# Fitting an antibody Fv to a Roseburia acylphosphatase

The site on this Roseburia acylphosphatase poses a mixed chemical problem. Its helices present aromatic and methionine side chains among acids, arginines and glutamines, so a binder must cover oily surface without leaving buried polar groups unpaired. All structures and effects here come from comparing computed models, not from measurement.

Target sequence: MSENRKIRVFYQFNGYVQGVGFRYRMSHLAGYFGVTGWVRNEYDGSVQAELQGLPEEIDMIIQRLCQDRYIEICSMDRKELPLDETERGFHVKY

Starting Fv: VH: EVQLVESGGGLIQPGGSLRLSCVVSGFKLNLQQMSWIRQAPGKGLEWVSVIFILGRTSYADSVKGRFTISRDSSQNTLYLQMNSLRAEDTAVYYCARMKSDGDAWGQGTLVTVSS VL: DIQMTQSPSPLSASVGDRVTITCQASQDVLDEVNWYQQKPGKAPKLLIHDATDLAAGVPSRFSGSGSGTDFTFTISSLQPEDIATYYCQQGLRFPYTFGGGTKVEIK

The predicted pose of the binder on its target:
């Protein structure tokens, strides 16, 4: 069914990504699309996230963040992960 | 300062091919989402194609399989390869960098497809 | 594809008038609607992004409102330099789509 097309991905975002509403915007869009996972600020100024859902919806979230006025992504690292079929919701981690 | 300059438009017969170029300055091309948008004479705006930061591409259904967006980051140039052109592809073609507060557009290049 | 239905088209108004243009999305687009101004022979210019936010350097007589499916663009006091065609555009889902445009003329 539609669940067979789900993926889980890890992202690290480098650049001007903290203190600019990045985590809030990601969480809001994830809720809209039903994407599950988490997002966290890192000590080195980067943001890390794991997103689980339909590939096209995850891509839309990432692209919308790239367009934001105050967010400037200088580089991204991406790694596919095994699904977590028990995961519910999208959470900001601290 | 950000500038985008399109070129490569012209008159072509149906079934022909053209390659549009967009030379950019003021930003690194491979760090931006870039689009081609067209406007037929007297008509509205239509999104044609997009290339994302990670290099994934997307196309309007009307051009899928015929048009190819690409970029050459060493030349700071975006391309649109247009094959199997049809009369309905006649339009001014704009390249654009889209950001929420500061998108930038070129002045456009005219493509006319006519017998 | 998400359709953007824009009205009125065309529109005639006098200098100093309040001008209102509406845009209806065929499905929920959150606040991901932009408004563009286009003058003849020129590329479009972004005026409003995210439904309500003025782009840099845009005069305060321009404003936007709405969310979900119903969006409004307003010129509070029409100036001669505002003669143009105005487009709404949704930026939530590919392919991004534009409204049909509203040509604003001085009568």
């Amino acid at each position: 069914m539609s669940e067979n097309r789900k993926i889980r991905v890890f992202y690290q975002f480098n650049g001007y990504v903290q203190g600019v509403g990045f985590r809030y915007r990601m969480s809001h869009l994830a809720g809209y699309f039903g994407v599950t996972g988490w997002v966290r600020n890192e000590y080195d100024g980067s943001v890390q996230a794991e997103l689980q859902g339909l590939p096209e919806e995850i891509d839309m979230i990432i692209q919308r963040l790239c367009q934001d006025r105050y967010i400037e992504i200088c580089s991204m690292d991406r790694k596919e992960l095994p699904l977590d079929e028990t995961e519910r919701g999208f959470h900001v981690k601290y | 300062e950000v500038q985008l300059v399109e070129s490569g438009g012209g008159l072509i017969q149906p079934g022909g091919s053209l390659r549009l170029s967009c030379v950019v300055s003021g930003f690194k091309l491979n760090l931006q989402q870039m689009s081609w948008i067209r406007q037929a004479p007297g008509k509205g705006l239509e999104w044609v194609s997009v290339i994302f930061i990670l290099g994934r591409t997307s196309y309007a259904d009307s051009v899928k399989g015929r048009f190819t967006i690409s970029r050459d980051s060493s030349q700071n140039t975006l391309y649109l390869q247009m094959n199997s052109l049809r009369a309905e592809d006649t339009a001014v073609y704009y390249c654009a960098r889209m950001k929420s507060d500061g998108d930038a557009w070129g002045q456009g290049t005219l493509v006319t497809v006519s017998s | 594809d998400i359709q953007m239905t824009q009205s009125p088209s065309p529109l005639s108004a006098s200098v100093g008038d309040r001008v209102t243009i509406t845009c209806q999305a065929s499905q929920d687009v959150l606040d991901e609607v932009n408004w563009y101004q286009q003058k003849p022979g020129k590329a479009p210019k972004l005026l409003i992004h995210d439904a309500t936010d003025l782009a840099a350097g845009v005069p305060s007589r321009f404003s936007g409102s709405g969310s979900g499916t119903d969006f409004t663009f307003t010129i509070s006091s029409l100036q001669p330099e505002d003669i143009a065609t105005y487009y709404c555009q949704q930026g939530l889902r590919f392919p991004y789509t534009f409204g049909g445009g509203t040509k604003v003329e001085i009568k």

Numbering runs sequentially along each chain, rather than by an antibody scheme. Binder residues are marked heavy-chain or light-chain, and unmarked residues belong to the target. Each step is compared with the baseline, the best design up to that point.

## Step 1: heavy-chain Leu31Thr

The Leu31Thr form is predicted to perform on a par with the baseline. In CDR-H1, the leucine only grazes Cys74 and the threonine makes no lasting contact, so there seems little to lose. A salt bridge appears between light-chain Asp31 and Arg25 without evident benefit. The baseline stands.

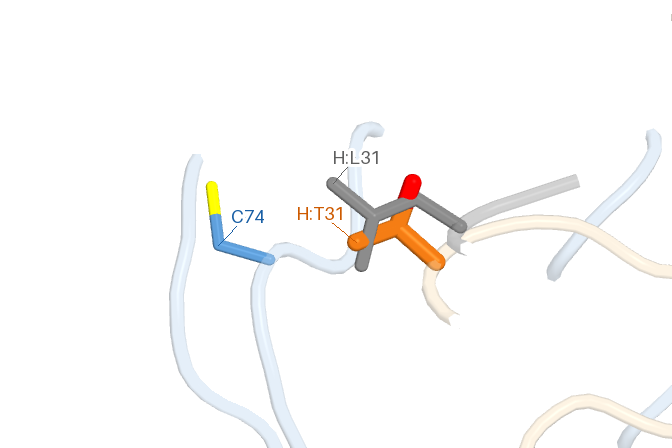
Heavy-chain Leu31Thr near Cys74, with the old side chain gray, the new one orange and target residues blue. The close-ups each come from a single predicted structure, whose polar contacts are dashed; some don't hold up in repeat predictions, and the text doesn't count them.

## Step 2: heavy-chain Ser100Ala

With Ser100Ala, binding is expected to stay about level. This CDR-H3 serine hydrogen-bonds to the Gln67 backbone through both its own backbone and its hydroxyl. Alanine keeps the backbone bond and rests against Asp68, suggesting that the hydroxyl is dispensable. The substitution is not kept.

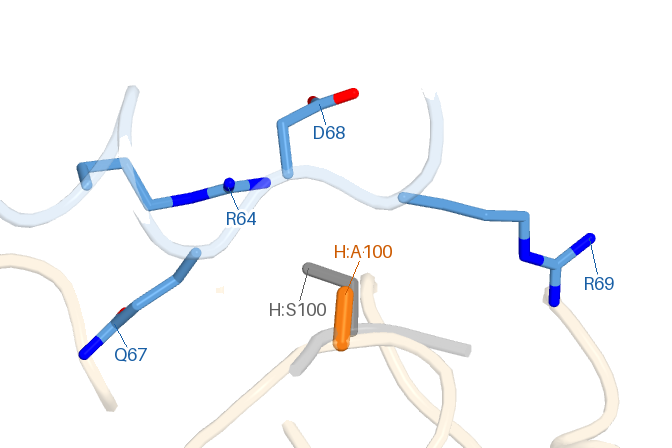
Heavy-chain Ser100Ala beside Arg64, Gln67, Asp68 and Arg69.

## Step 3: heavy-chain Arg56Gln; light-chain Asp28Ser, Leu92Lys and Tyr96Asn

These substitutions are predicted to make the Fv a far looser partner. In the baseline, heavy-chain Arg56 forms a salt bridge with Asp59. Light-chain Asp28 makes a backbone hydrogen bond to Tyr32, light-chain Leu92 covers Tyr32 and Phe33, and light-chain Tyr96 skims Gln67.

The variant has no reliable placement on the target. Removing a charge pair and putting lysine against aromatic rings are both plausible costs, but neither is isolated. The set is dropped.

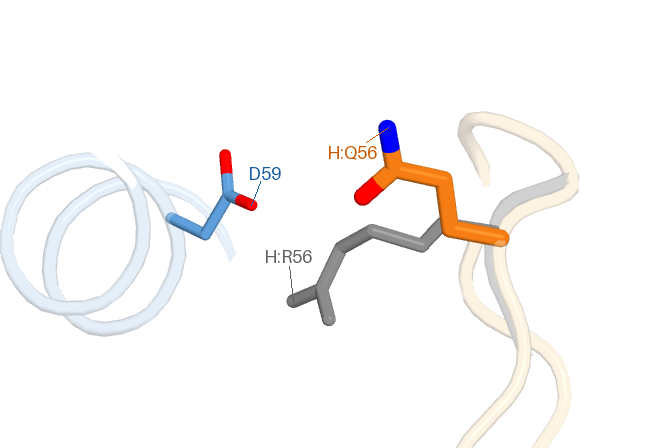
Heavy-chain Arg56Gln near Asp59, with the variant laid onto the baseline pose.

## Step 4: heavy-chain Ser58Tyr

Under Ser58Tyr, predicted binding is far better. The CDR-H2 serine has no stable contact, whereas tyrosine lies against the helical residues Glu56 and Asp59 and hydrogen-bonds to Asp59. The ring probably fills space that serine cannot reach while bringing a donor to the carboxylate. This variant becomes the baseline.

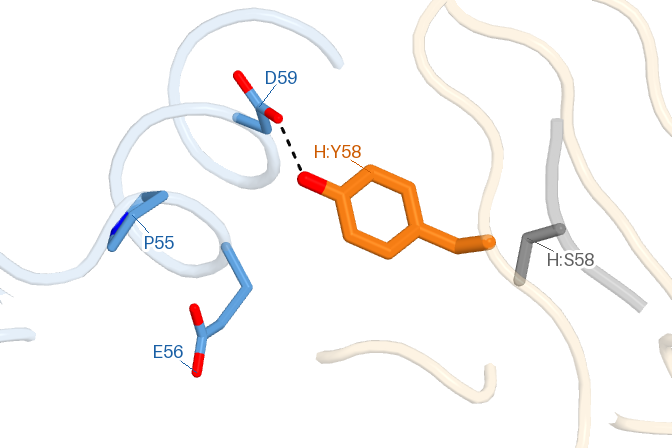
Heavy-chain Ser58Tyr beside Pro55, Glu56 and Asp59.

## Step 5: heavy-chain Tyr58Arg

The Tyr58Arg form performs worse than the baseline in the model. A positive charge might seem suited to Glu56 and Asp59, but arginine only brushes them, giving up tyrosine's close fit and hydrogen bond. Shape appears to matter more than charge here, and tyrosine stays.

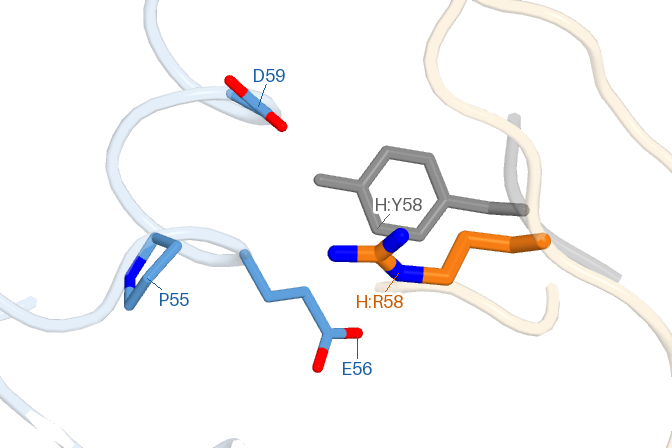
Heavy-chain Tyr58Arg beside Pro55, Glu56 and Asp59.

## Step 6: heavy-chain Tyr58Glu, Lys99Glu and Asp101Asn; light-chain Phe94Ile

With this combination, binding is expected to fall sharply. Besides heavy-chain Tyr58, it replaces heavy-chain Lys99 against Gln67, heavy-chain Asp101 against Arg69, and light-chain Phe94 against Met60. No trustworthy arrangement of the complex emerges. Glutamate facing Glu56 and Asp59 could be repelled, although any of the substitutions may contribute. None is kept.

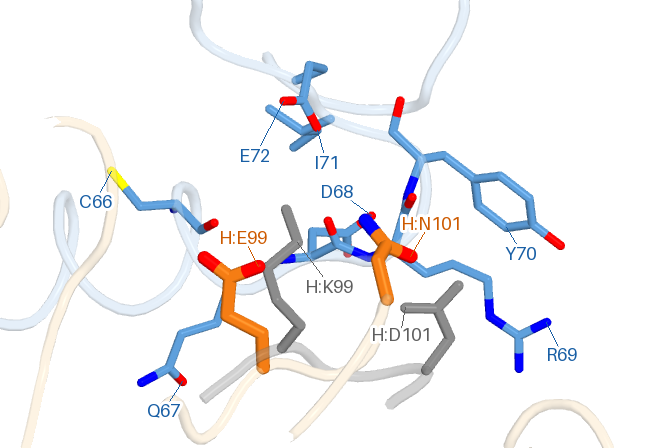
Heavy-chain Lys99Glu and Asp101Asn near the target stretch from Cys66 to Glu72, with the variant laid onto the baseline pose.

## Step 7: heavy-chain Tyr58Leu

Tyr58Leu is predicted to give the target a much looser partner. Leucine holds no contact with Glu56 or Asp59, probably because it lacks both tyrosine's reach and its donor. Elsewhere, heavy-chain Met98 gains a backbone hydrogen bond to Gln67, and light-chain Glu32 loses its salt bridge with Arg25. Tyrosine is retained.

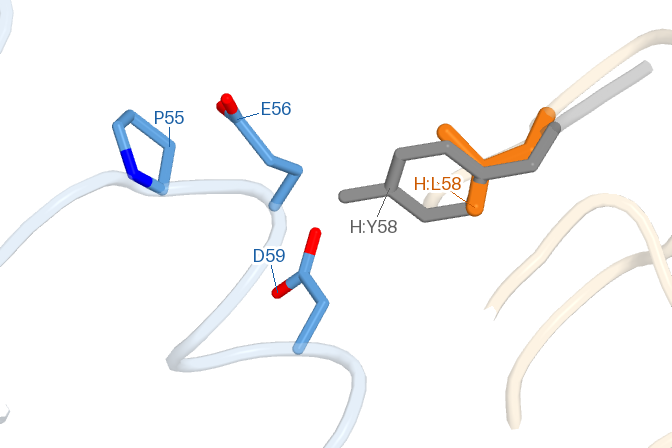
Heavy-chain Tyr58Leu beside Pro55, Glu56 and Asp59.

## Step 8: heavy-chain Leu54Ile; light-chain Asp31Glu, Arg93Lys and Tyr96Phe

Under these conservative substitutions, modelled binding is essentially unaffected. Heavy-chain Ile54 sits more loosely than leucine on the strand residues Tyr11, Met76 and Arg78. Light-chain Glu31 loses aspartate's salt bridge with Arg25, and light-chain Lys93 gives up arginine's hold on Phe33 and Glu57.

In return, light-chain Phe96 settles against Gln63 and heavy-chain Lys99 hydrogen-bonds to the Asp68 backbone. Gains and losses may cancel. The baseline is unchanged.

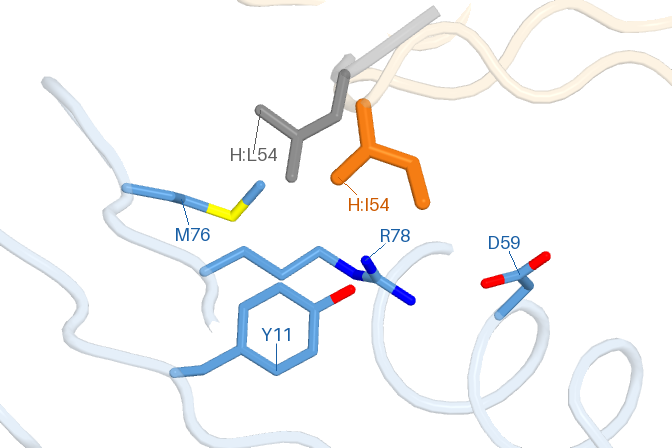
Heavy-chain Leu54Ile among Tyr11, Asp59, Met76 and Arg78.

## Step 9: heavy-chain Leu54Ser and Lys99Ser; light-chain Leu54Ser and Arg93Ile

This form is predicted to perform worse than the baseline. Heavy-chain Ser54 trades the strand contacts for a hydrogen bond to Asp59, and heavy-chain Ser99 scarcely reaches Gln67. Light-chain Ile93 meets Tyr32, Phe33 and Met60 but cannot pair with Glu57, while light-chain position 54 stays out of contact.

Heavy-chain Phe52 also leaves Gln63, and heavy-chain Asp101 leaves Arg69. New backbone hydrogen bonds from CDR-H3 apparently fail to offset the losses, and the set is discarded.

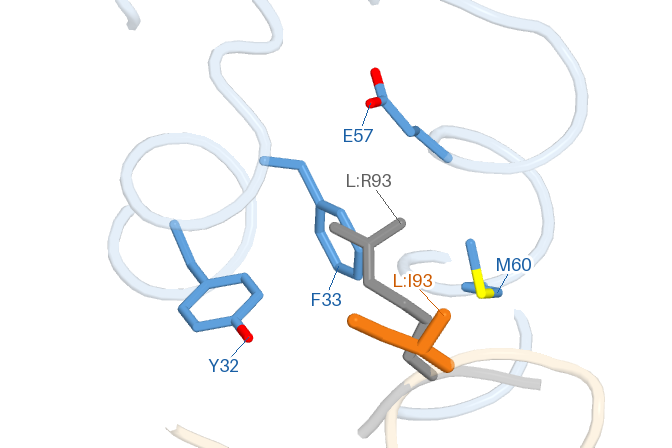
Light-chain Arg93Ile among Tyr32, Phe33, Glu57 and Met60.

## Step 10: heavy-chain Ser100Gly; light-chain Gly91Asp, Leu92Ile and Tyr96Leu

With these substitutions, binding is expected to increase. In CDR-L3, light-chain Asp91 forms a salt bridge and a backbone hydrogen bond with Arg64, where glycine had no lasting contact. Light-chain Ile92 still covers Tyr32 and Phe33, and light-chain Arg93 shifts from Met60 to Tyr32, adding a hydrogen bond.

Heavy-chain Gly100 loses the bonds to Gln67, and light-chain Leu96 loses a faint touch on Met60. Heavy-chain Asp101 parts from Arg69, and light-chain Glu32 from Arg25. The new pairing with Arg64 is a plausible source of the gain, but is not tested alone. All four substitutions enter the baseline.

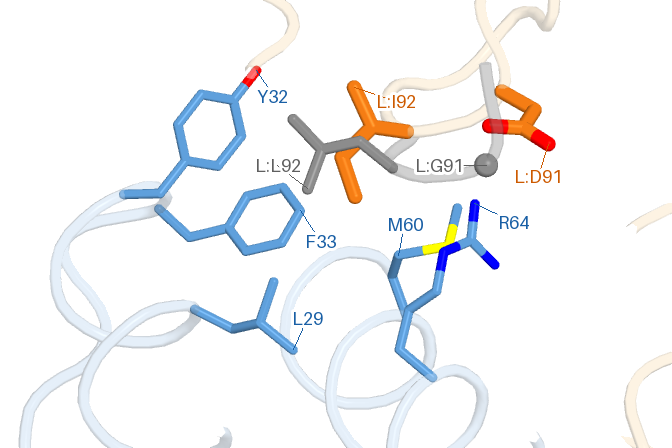
Light-chain Leu92Ile and Gly91Asp near Leu29, Tyr32, Phe33, Met60 and Arg64.

## Step 11: heavy-chain Gln33Leu, Leu54Ala, Tyr58Arg and Met98Leu

This set is predicted to make a much looser partner. Heavy-chain Leu33 keeps glutamine's contact with Gln63, and heavy-chain Leu98 gains a backbone hydrogen bond to Gln67. Heavy-chain Ala54 no longer reaches Met76. Heavy-chain Arg58 forms a salt bridge with Glu56 but lacks tyrosine's hold on Asp59. That loss echoes step 5, though the other substitutions may share the cost. The baseline stands.

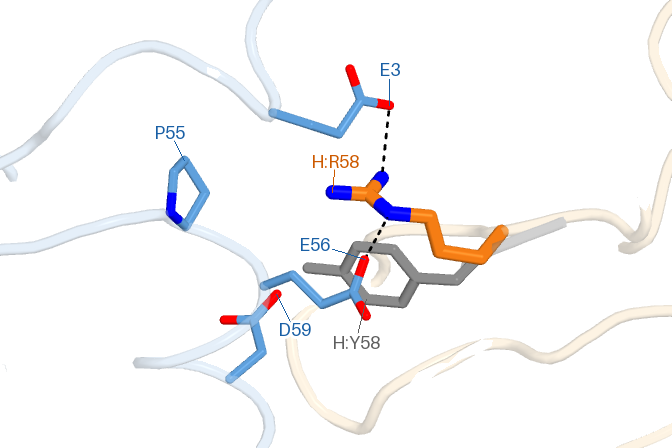
Heavy-chain Tyr58Arg near Glu3, Pro55, Glu56 and Asp59.

## Step 12: heavy-chain Asn30Ser

Under Asn30Ser, predicted binding hardly changes. Neither side chain at this CDR-H1 position stays in touch with the target, which likely explains the indifference. Asparagine remains.

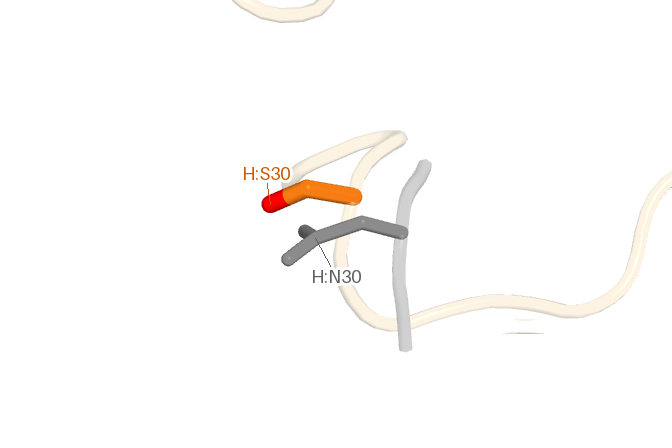
Heavy-chain Asn30Ser, with the old binder laid onto the new pose and no target residue close enough to draw.

## Step 13: heavy-chain Phe52Arg, Ile53Thr, Leu54Gln and Tyr58Phe

This form is predicted to perform far worse than the baseline. It puts polar side chains where heavy-chain Phe52 meets Asp59 and Gln63, heavy-chain Ile53 meets Cys66, and heavy-chain Leu54 meets Met76. It also removes the hydroxyl of heavy-chain Tyr58. The model cannot place the variant with confidence. CDR-H2 may need its nonpolar surface, but the hydroxyl's share is unresolved. The set is dropped.

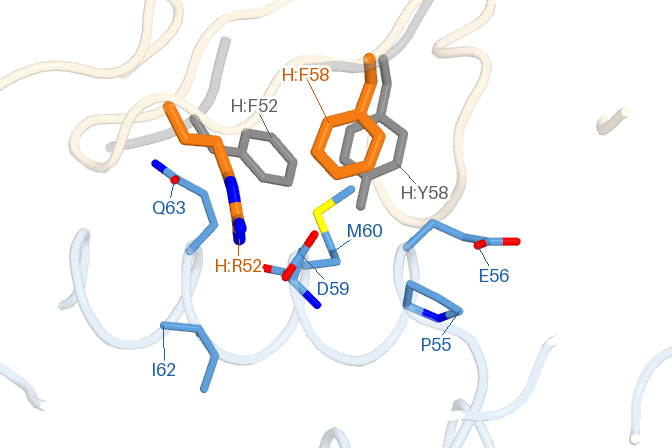
Heavy-chain Phe52Arg and Tyr58Phe near Glu56, Asp59 and Gln63, with the variant laid onto the baseline pose.

## Step 14: light-chain Ile92Thr

With Ile92Thr, binding is expected to decrease steeply. Threonine keeps Tyr32 but loses Phe33, and across the interface heavy-chain Arg56 no longer lies against Asp59. Leucine and isoleucine both span the two rings, so threonine is probably too small and polar for this patch. Isoleucine stays.

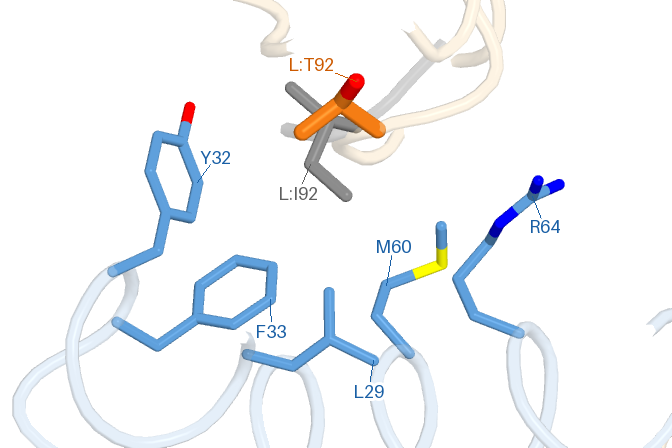
Light-chain Ile92Thr near Leu29, Tyr32, Phe33, Met60 and Arg64.

## Step 15: heavy-chain Ile53Gly

Ile53Gly is predicted to leave the Fv about as tight a partner as before. The isoleucine's contact with Cys66 disappears, while glycine makes a backbone hydrogen bond to Gln63. One may compensate for the other, or this side chain may simply contribute little. The substitution is not carried forward.

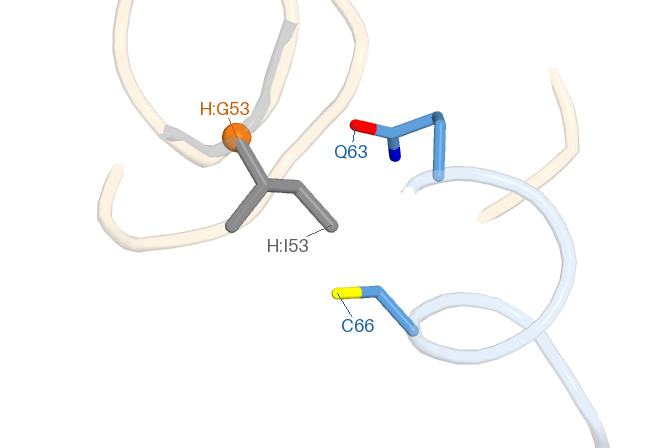
Heavy-chain Ile53Gly beside Gln63 and Cys66.

## Step 16: heavy-chain Gln33Leu and Leu54Val; light-chain Val29Tyr and Arg93Val

Under this combination, modelled binding is far worse. Heavy-chain Leu33 still meets Gln63, but heavy-chain Val54 only grazes Met76. Light-chain Tyr29 makes fuller contact with Tyr32 than valine did, and heavy-chain Arg56 gains a hydrogen bond to Tyr11.

Light-chain Val93 still touches Tyr32, but loses arginine's hydrogen bond to it, the Phe33 contact and the Glu57 salt bridge. Light-chain Asp28 also loses its bond to Tyr32. These losses probably outweigh the gains, with no single cause established. The set is discarded.

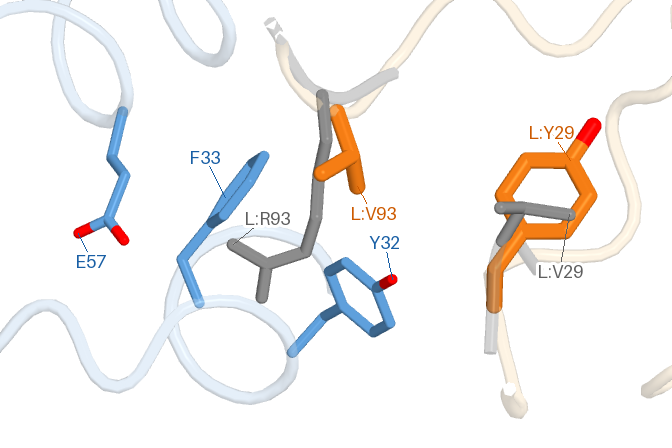
Light-chain Arg93Val and Val29Tyr near Tyr32, Phe33 and Glu57.

## The resulting design

The best design is the baseline from step 10, carrying heavy-chain Ser58Tyr and Ser100Gly with light-chain Gly91Asp, Leu92Ile and Tyr96Leu. Its interface is modelled with confidence, and it is predicted to bind far better than the starting Fv.

Final Fv: VH: EVQLVESGGGLIQPGGSLRLSCVVSGFKLNLQQMSWIRQAPGKGLEWVSVIFILGRTYYADSVKGRFTISRDSSQNTLYLQMNSLRAEDTAVYYCARMKGDGDAWGQGTLVTVSS VL: DIQMTQSPSPLSASVGDRVTITCQASQDVLDEVNWYQQKPGKAPKLLIHDATDLAAGVPSRFSGSGSGTDFTFTISSLQPEDIATYYCQQDIRFPLTFGGGTKVEIK

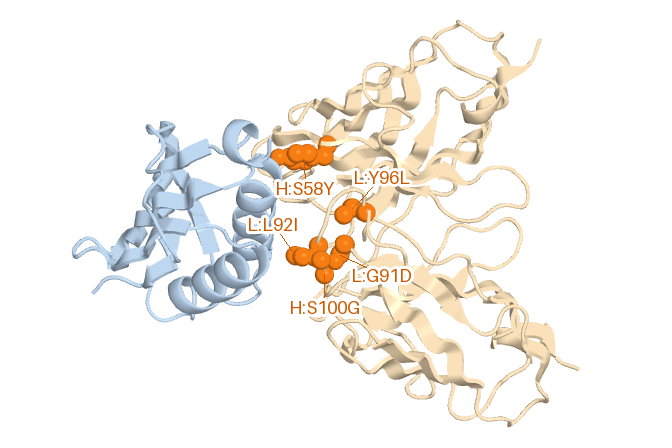
The whole final complex, with the target pale blue, the binder pale orange and side chains that differ from the start as orange spheres.

## What this target wants

The predictions most clearly favor tyrosine at heavy-chain 58, against Glu56 and Asp59, and a sizeable aliphatic side chain at light-chain 92, across Tyr32 and Phe33. Single substitutions support both.

Evidence from combined substitutions is less direct. It favors aspartate at light-chain 91, joining light-chain Glu32 at Arg64, and arginine at heavy-chain 56 for Asp59. Light-chain 93 suits a long, positive side chain: arginine reaches both the aromatic pair and Glu57, and lysine is tolerated in one combination. Nonpolar bulk seems preferred at heavy-chain 52 and 54 and light-chain 94, facing Gln63, Met76 and Met60 respectively. Heavy-chain 30, 31, 53 and 100 tolerate the smaller residues tried.

The models argue against serine, leucine or arginine at heavy-chain 58, threonine at light-chain 92, and making CDR-H2 polar wholesale. They also caution against giving up a close fit merely to place an opposite charge nearby.